# Nanobody replacements against a Burkholderia Topo IA-type domain protein

The target was the Topo IA-type catalytic domain-containing protein from Burkholderia ubonensis.

Target sequence: MCNSEPRLAHTLFSIQREAAVRFRYDPAATLADLHVLYERGLVSYPRTECGYLPDDQFKAAGKLVKALRGVVRVEGAQSFTVNHKFKGPAWNDARVYEHHGISPTPAGTLALVGLSDAQVNLYLLVCEAFLKLFEAPPS

Starting nanobody (VHH), numbered sequentially along the chain: QVQLVESGGGLVQAGGSLRLSCAASGSIANIKNWGWYRQAPGKQRELVAAILRQGIILYADSVKGRFTLSRDNAKNTVYLQMNSLKPEDTAVYYCNVRLKEDYWGQGTQVTVSS

Modelled complex:
């Protein structure tokens, strides 16, 4: 069987690419807006080349997944089944070096109020990639 | 120019319910970003609930599960259903619309007696 590329959280490059493809955002503007999200405590540090996440964050992820599912409604958010107990390949201490992949924080999403549409859209891209890490296998 | 008029405030006993309305009028036909704030005497104005352009509805932790924000885009009106009211919910409630600028209503008083 062929192995598929693993699902990971966003790196700076991957979210800049996705934002350009989906929203036509300029990469420099995307980085500036991600920094605003970081300063507001909504996402982890965005200047990372790593999409892997620390194992200890998986243990706490269940509460975060439940909170995000109640708030995050992504355009075209067809339900994919989220299984907070599914630990995919992104959760790997050995692959995390200086900074882990960009992830949403457990801070309350109320901090999204007052952000620009671009900033909210980028937050949703971070959340989408994070939630997809928990996509249940086909039953 | 956008004008916002809140209504539905009043005096209610603890455990009761009120429904606030905020109707927008003026040059804006499709307002999609709304907020409800409140300010108790001697306190700073705080966010209660918001609906963002992307369809995300957000609540302050103090009101989660008790308050429900909804909107009627055809009427340019948002509603805040407030259930299980507590004395600490007593405040003037303000509607806000965020476009390029913030627009505010004059506020409606909610008083919850014990």
């Amino acid at each position: 069987m062929c192995n598929s590329e693993p699902r990971l959280a966003h790196t700076l490059f991957s979210i800049q690419r996705e934002a350009a493809v989906r929203f036509r955002y300029d990469p420099a503007a995307t980085l500036a807006d991600l920094h605003v999200l970081y300063e507001r405590g909504l996402v982890s540090y965005p200047r990372t080349e790593c999409g892997y996440l620390p194992d200890d964050q998986f243990k706490a992820a269940g509460k975060l997944v439940k909170a995000l599912r109640g708030v995050v409604r992504v355009e075209g958010a067809q339900s994919f089944t989220v299984n907070h107990k599914f630990k995919g390949p992104a959760w790997n201490d050995a692959r995390v070096y200086e900074h882990h992949g960009i992830s949403p924080t457990p801070a309350g999403t109320l901090a999204l109020v007052g952000l620009s549409d671009a900033q909210v859209n980028l937050y949703l891209l971070v959340c989408e990639a994070f939630l997809k890490l928990f996509e249940a296998p086909p039953s | 120019q956008v004008q916002l008029v809140e209504s539905g405030g009043g005096l209610v006993q603890a455990g009761g319910s009120l429904r606030l309305s905020c109707a927008a009028s003026g040059s804006i036909a499709n307002i999609k970003n709304w907020g409800w704030y409140r300010q108790a005497p001697g306190k700073q104005r705080e966010l209660v609930a918001a609906i963002l352009r992307q369809g995300i509805i957000l609540y302050a932790d103090s009101v989660k599960g008790r308050f429900t924000l909804s909107r009627d885009n055809a009427k340019n009106t948002v509603y805040l259903q407030m259930n299980s009211l507590k004395p600490e919910d007593t405040a003037v409630y303000y509607c806000n619309v965020r476009l390029k600028e913030d627009y505010w209503g004059q506020g409606t008083q909610v008083t919850v007696s014990s």

All structures, and all gains and losses in binding, were computational estimates rather than measurements.

## L58F

The predicted effect of L58F on binding was strongly negative. In the starting binder, L58 in CDR2 rested against target T109 and L110. With phenylalanine there, the nanobody could not be placed reliably on the target. Both side chains are hydrophobic, so the larger, rigid ring was probably a poor fit for the space. The starting design remained the running best.

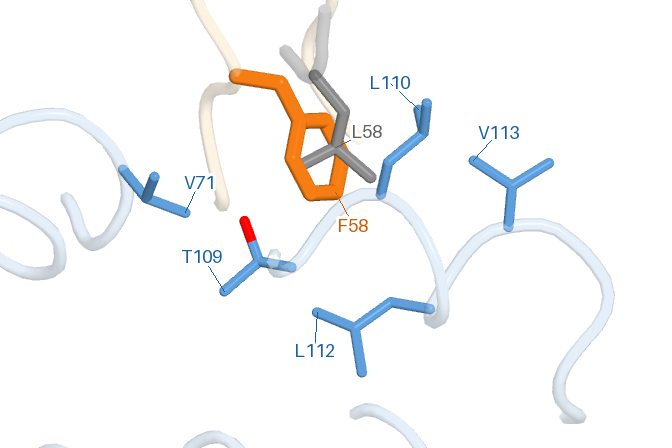
L58F near target T109, L110 and V113, with the old side chain gray, the new one orange and target residues blue. The close-ups each come from a single predicted structure, whose polar contacts are dashed; the text goes by what most predictions agree on, which may be fewer bonds.

## R98L

For R98L, the computed binding verdict was unfavorable. Binder R98, in CDR3, only grazed target G114, and leucine did the same. The replacement removed a positive charge at the edge of the interface, but the contacts did not explain the loss. It was not kept.

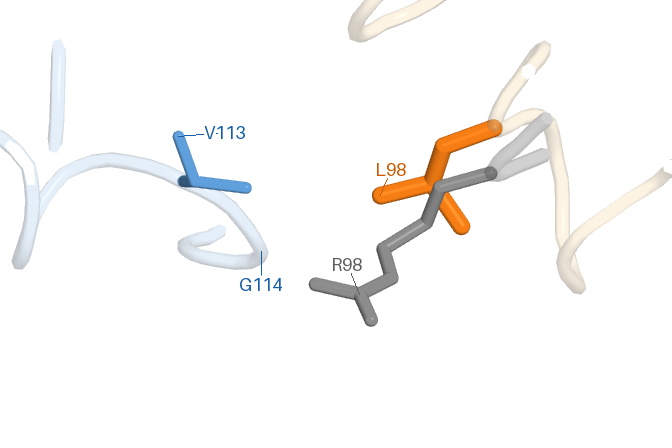
R98L beside target V113 and G114.

## R53E and R98H

Against the target, the variant with R53E and R98H was predicted to perform far worse than the running best. Binder R53, in CDR2, had formed a salt bridge with target D117, while R98 had only brushed target G114. The variant had no dependable binding mode and was dropped. Facing an aspartate with another negative charge was a plausible cause, although R98H may have contributed.

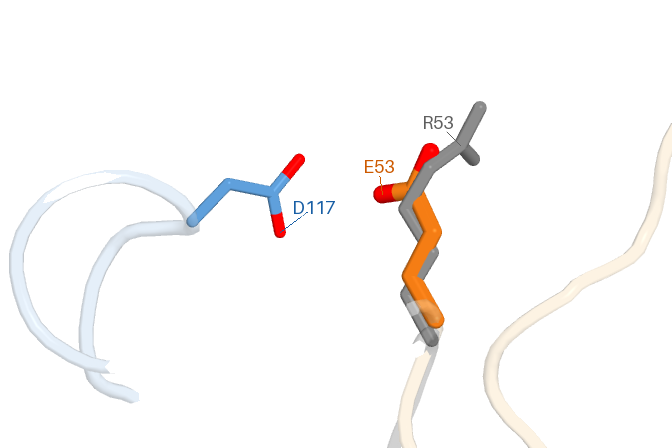
R53E with target D117.

## R53K and R98L

In the variant with R53K and R98L, modelled recognition of the target was much poorer. No trustworthy complex emerged, and neither replacement was retained. R98L alone had cost less, which pointed to an added penalty from R53K. Lysine keeps the positive charge, so the salt bridge to target D117 may have depended on arginine's longer reach and forked hydrogen-bonding group.

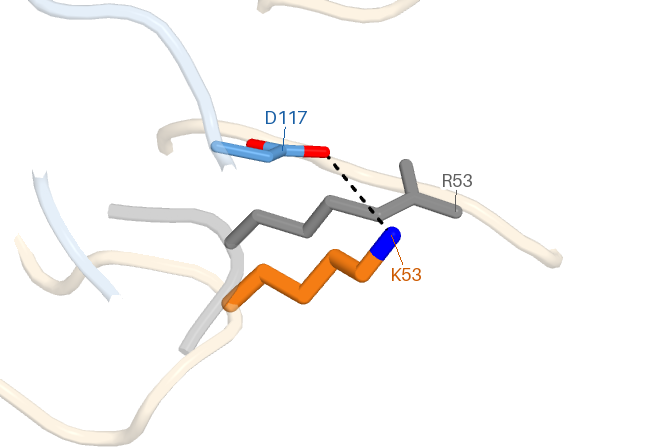
R53K with target D117.

## L52V and Y59F

L52V with Y59F was predicted to make the nanobody a far looser binder than the running best. In CDR2, L52 had leaned on target V120 and Y59 had skimmed target L110, but the variant's placement was uncertain. Valine may have been too short to reach target V120, or the tyrosine hydroxyl may have mattered. The pair was discarded without the effects being separated.

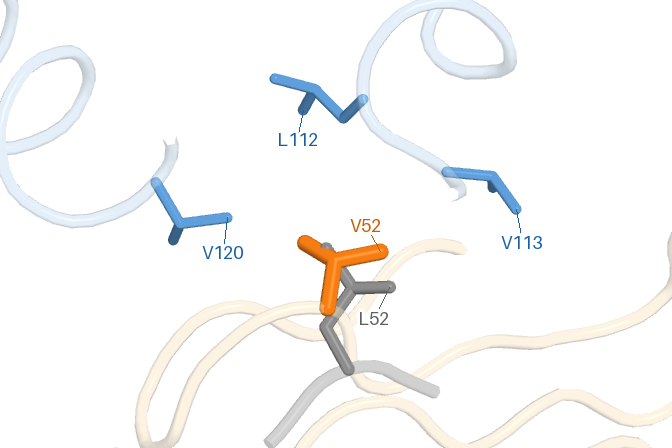
L52V near target L112, V113 and V120.

## I56V

The computed effect of I56V on binding was positive. Binder I56, in CDR2, had touched target V71 and L124, both in helices, whereas valine kept only the contact with L124. Valine is also hydrophobic and beta-branched but is one carbon smaller, so it may have let the loop sit more comfortably against these helices. This variant became the running best.

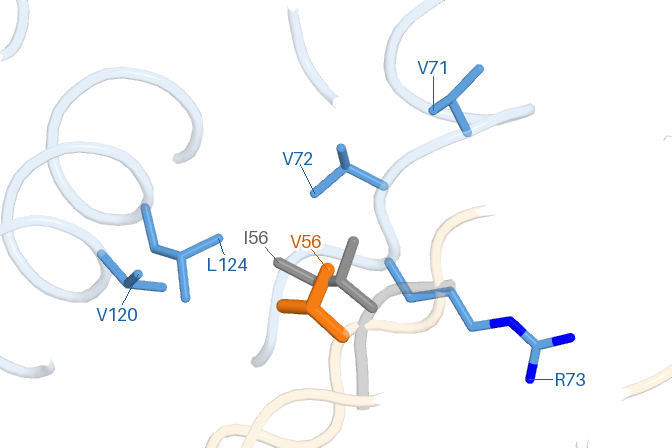
I56V among target V71, V120 and L124.

## N33R and L58V

For N33R with L58V, the predicted binding verdict was favorable. In CDR1, N33 had hydrogen-bonded to the backbone of target V113, while arginine found no lasting partner. Binder L58 had lain against target L110 and L112 in the running best, and valine met target T109, L110 and V113.

The nanobody also shifted. Its V56 gained contact with target T109 and L112, and its I57 formed a backbone-to-backbone hydrogen bond with target V71. In exchange, framework L47 left target V113, and binder Q54 lost its hydrogen bond to target N121. A smaller residue at 58 may have allowed this new seating, though neither replacement was tested alone. Both were carried forward.

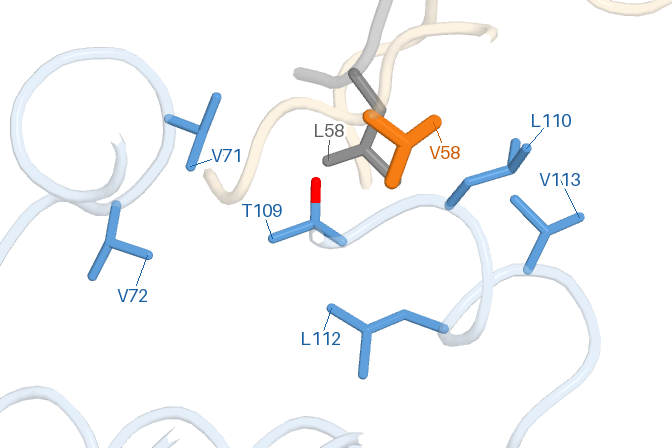
L58V near target T109, L110, L112 and V113.

## Q54I and I57V

The variant with Q54I and I57V was computed to perform much worse against the target than the running best. Binder Q54 had hydrogen-bonded to target D117 and lain across target V120 and L124. Isoleucine, which lacks the polar amide, made only glancing contact with target R73 and L124.

At binder position 57, valine preserved the interactions with target V71 but lost a backbone hydrogen bond to target T109. Binder V56 also parted from target T109 and L112, although framework L47 gained target L110. Losing glutamine's combined polar and nonpolar role probably contributed. Neither replacement was kept.

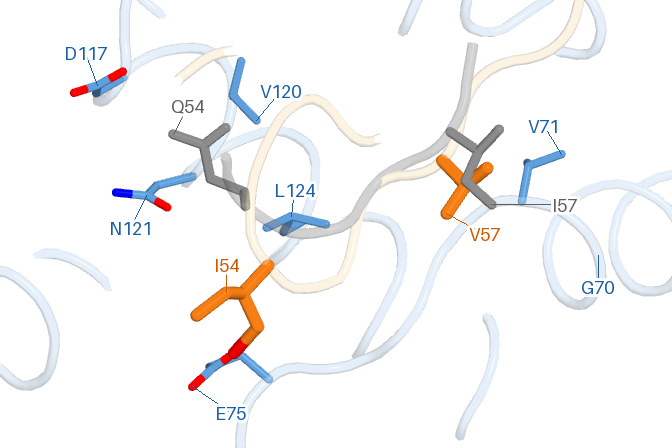
Q54I and I57V with target V71, D117, V120 and L124.

## G55F, I57V, V58P and Y59R

With G55F, I57V, V58P and Y59R, predicted recognition of the target was far poorer. Binder G55 had sat lightly by target V71 and R73, binder I57 and Y59 had rested on target V71, and binder V58 had covered target T109, L110 and V113. The variant could not be positioned with confidence and was set aside. Replacing a flexible glycine and introducing proline could each have distorted CDR2, but no single cause was isolated.

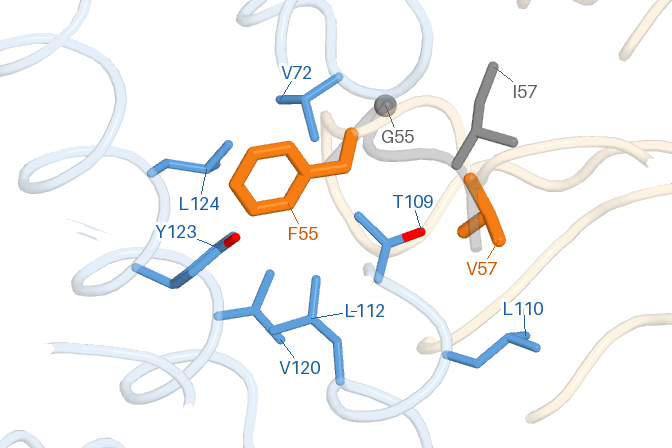
G55F and I57V with target T109, L112, V120 and L124.

## R53Y, Q54H, V56Y and Y59T

Together, R53Y, Q54H, V56Y and Y59T were expected to give a much looser binder than the running best. Binder R53 and Q54 had both engaged target D117, V56 had fitted against target T109, L112 and L124, and Y59 had met target V71. No reliable arrangement was found for the variant. Removing the salt bridge and crowding position 56 with a ring were both plausible causes. The running best stood.

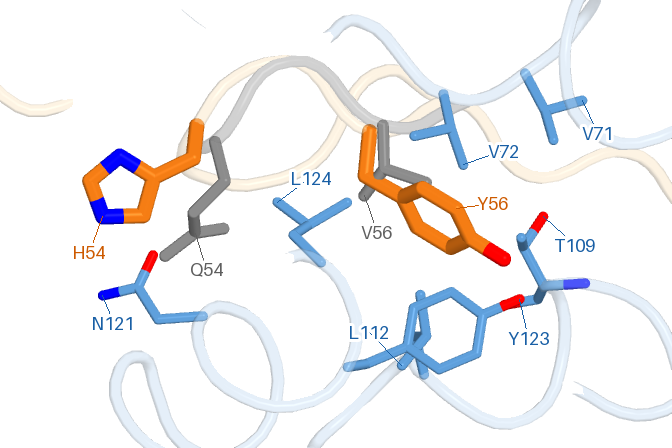
V56Y and Q54H, laid onto the earlier design's pose, near target T109, L112, N121 and L124.

## I31P and I57F

The modelled effect of I31P with I57F on binding was positive. Binder F57 kept isoleucine's backbone hydrogen bonds to target V71 and T109 and its packing against V71, and also reached target R73. Position 31 in CDR1 had no persistent target contact before or after. However, neighboring K32 gained a hydrogen bond to the backbone of target L115, and framework L47 picked up target L110. Proline may have steadied CDR1 while the ring covered more surface, so either could have helped. Both entered the running best.

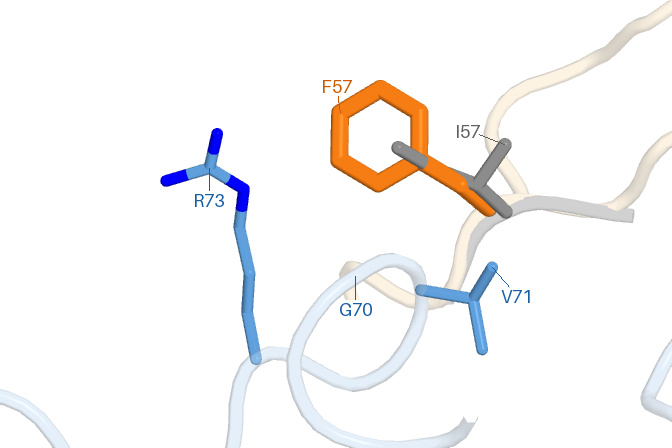
I57F beside target G70, V71 and R73.

## F57L, V58G, R98E and D102E

For F57L, V58G, R98E and D102E together, the computed binding verdict was favorable. Binder L57 gave up target R73 but held the interactions with target V71 and T109. Glycine at 58 only brushed target T109 and L110, where valine had made fuller contact with these and V113. Binder V56 lost target L112, and CDR3 positions 98 and 102 had no stable partner in either design.

These reduced contacts did not explain the gain. Less crowding in CDR2 or a more negative CDR3 might have played a part. All four replacements were carried forward.

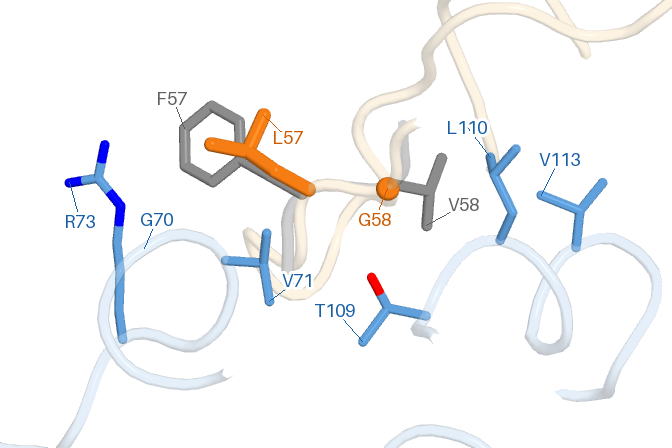
F57L and V58G with target V71, R73, T109, L110 and V113.

## L57F and Y59W

Against the target, the variant with L57F and Y59W was predicted to fare far worse than the running best. Both binder positions still lay against target V71, and position 57 kept its backbone hydrogen bonds, so the contacts offered no explanation. Phenylalanine at 57 had been part of an earlier gain, which cast some suspicion on the bulky tryptophan, but neighboring position 58 had changed since then. The pair was dropped.

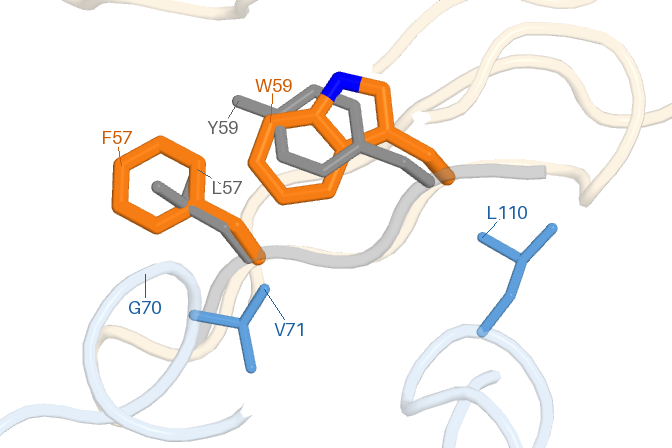
L57F and Y59W near target G70, V71 and L110.

## Q54E and L57Y

In the variant with Q54E and L57Y, computed recognition of the target was much poorer. Binder Y57 reproduced leucine's contacts, but E54 lost glutamine's hold on target D117, V120 and L124. Binder L52 moved from target V120 to T109 and L110, while binder R53 picked up target V120. The links from binder K32 to target L115 and from framework L47 to target V113 disappeared. Repulsion between the new glutamate and target D117 could have driven this rearrangement, although L57Y was not ruled out. Neither was retained.

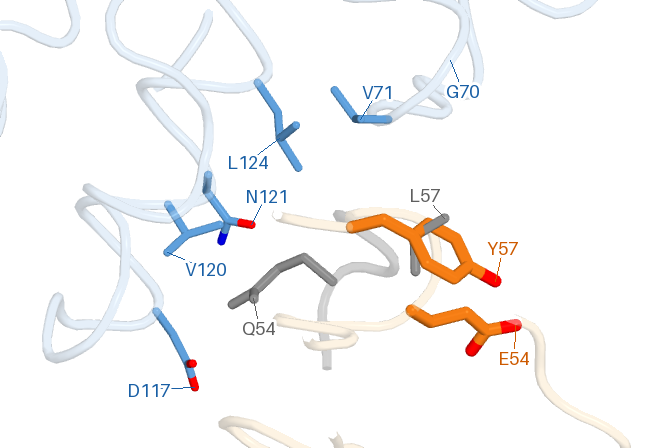
L57Y and Q54E with target V71, D117, V120 and L124.

## R33L, A50N, L57V and G58K

R33L, A50N, L57V and G58K were predicted to make a far looser binder than the running best. By this stage binder R33 rested on target V113. Binder A50 and G58 lightly touched the surface around target L110, and L57 held target V71 and T109. The variant yielded no convincing complex and was rejected. Larger polar or charged side chains at 50 and 58 may have suited this mostly hydrophobic patch poorly, though the other replacements could also have hurt.

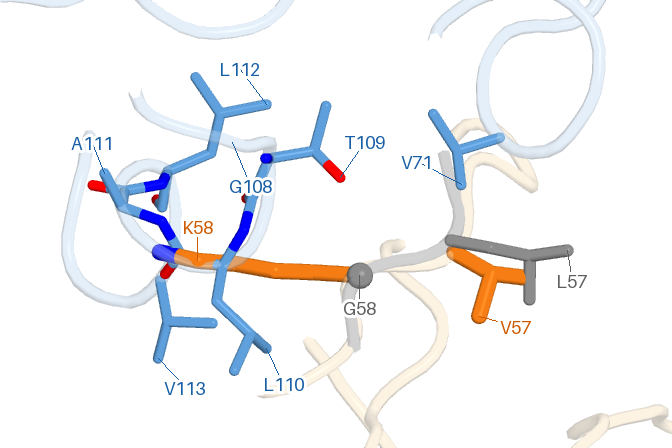
L57V and G58K, laid onto the earlier design's pose, near target V71, T109, L110 and V113.

## A50I, R53I, L57P and Y59E

The predicted effect of A50I, R53I, L57P and Y59E on binding was strongly negative. Binder I53 touched target D117 and V120 but could not form a salt bridge. Proline, which has no backbone NH, left position 57 bonded to target T109 but without its hydrogen bond or packing to target V71. Binder E59 also left V71 and merely skimmed target L110, while I50 only grazed target V113.

Elsewhere, binder K32, L52 and Q54 lost their respective links to target L115, V120 and D117. The damage probably had several sources, and nothing was carried forward.

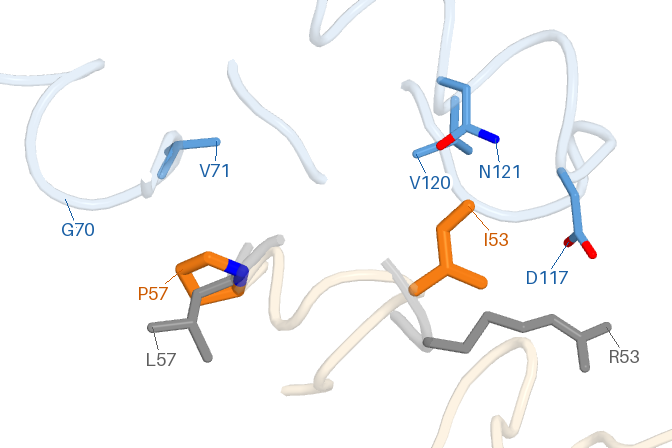
L57P and R53I with target V71, D117 and V120.

## The final design

The overall best was the variant that introduced F57L, V58G, R98E and D102E. Relative to the start, it carried I31P, N33R, I56V, I57L, L58G, R98E and D102E. It was predicted to bind far better than the starting nanobody, and its interface was modelled with confidence.

Final sequence: QVQLVESGGGLVQAGGSLRLSCAASGSIANPKRWGWYRQAPGKQRELVAAILRQGVLGYADSVKGRFTLSRDNAKNTVYLQMNSLKPEDTAVYYCNVELKEEYWGQGTQVTVSS

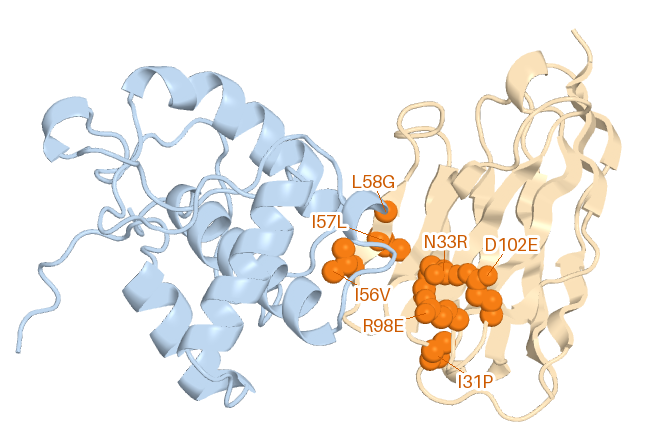
The final complex, with the target pale blue, the binder pale orange and side chains that differ from the start as orange spheres.

## What this target wants from a binder

The predictions favored an interface carried by CDR2. Its polar center was binder R53 and Q54, which met target D117 with a salt bridge and a hydrogen bond. Around them, modest aliphatic side chains suited the hydrophobic surface: binder L52 against target L112 and V120, and V56 against target T109 and L124. Binder position 57 supplied backbone hydrogen bonds to target V71 and T109, and its leucine joined Y59 against V71. Small residues, valine and then glycine, accompanied gains at 58. Outside CDR2, binder K32 bonded to the backbone of target L115, while R33 met target V113 and framework L47 covered target L110 and V113.

The predictions disfavored phenylalanine at binder position 58 and leucine at 98, each tested alone. Combined replacements gave less direct reasons to avoid changing binder L52, R53, Q54 or Y59, placing acidic residues opposite target D117, or putting proline at binder positions 57 and 58.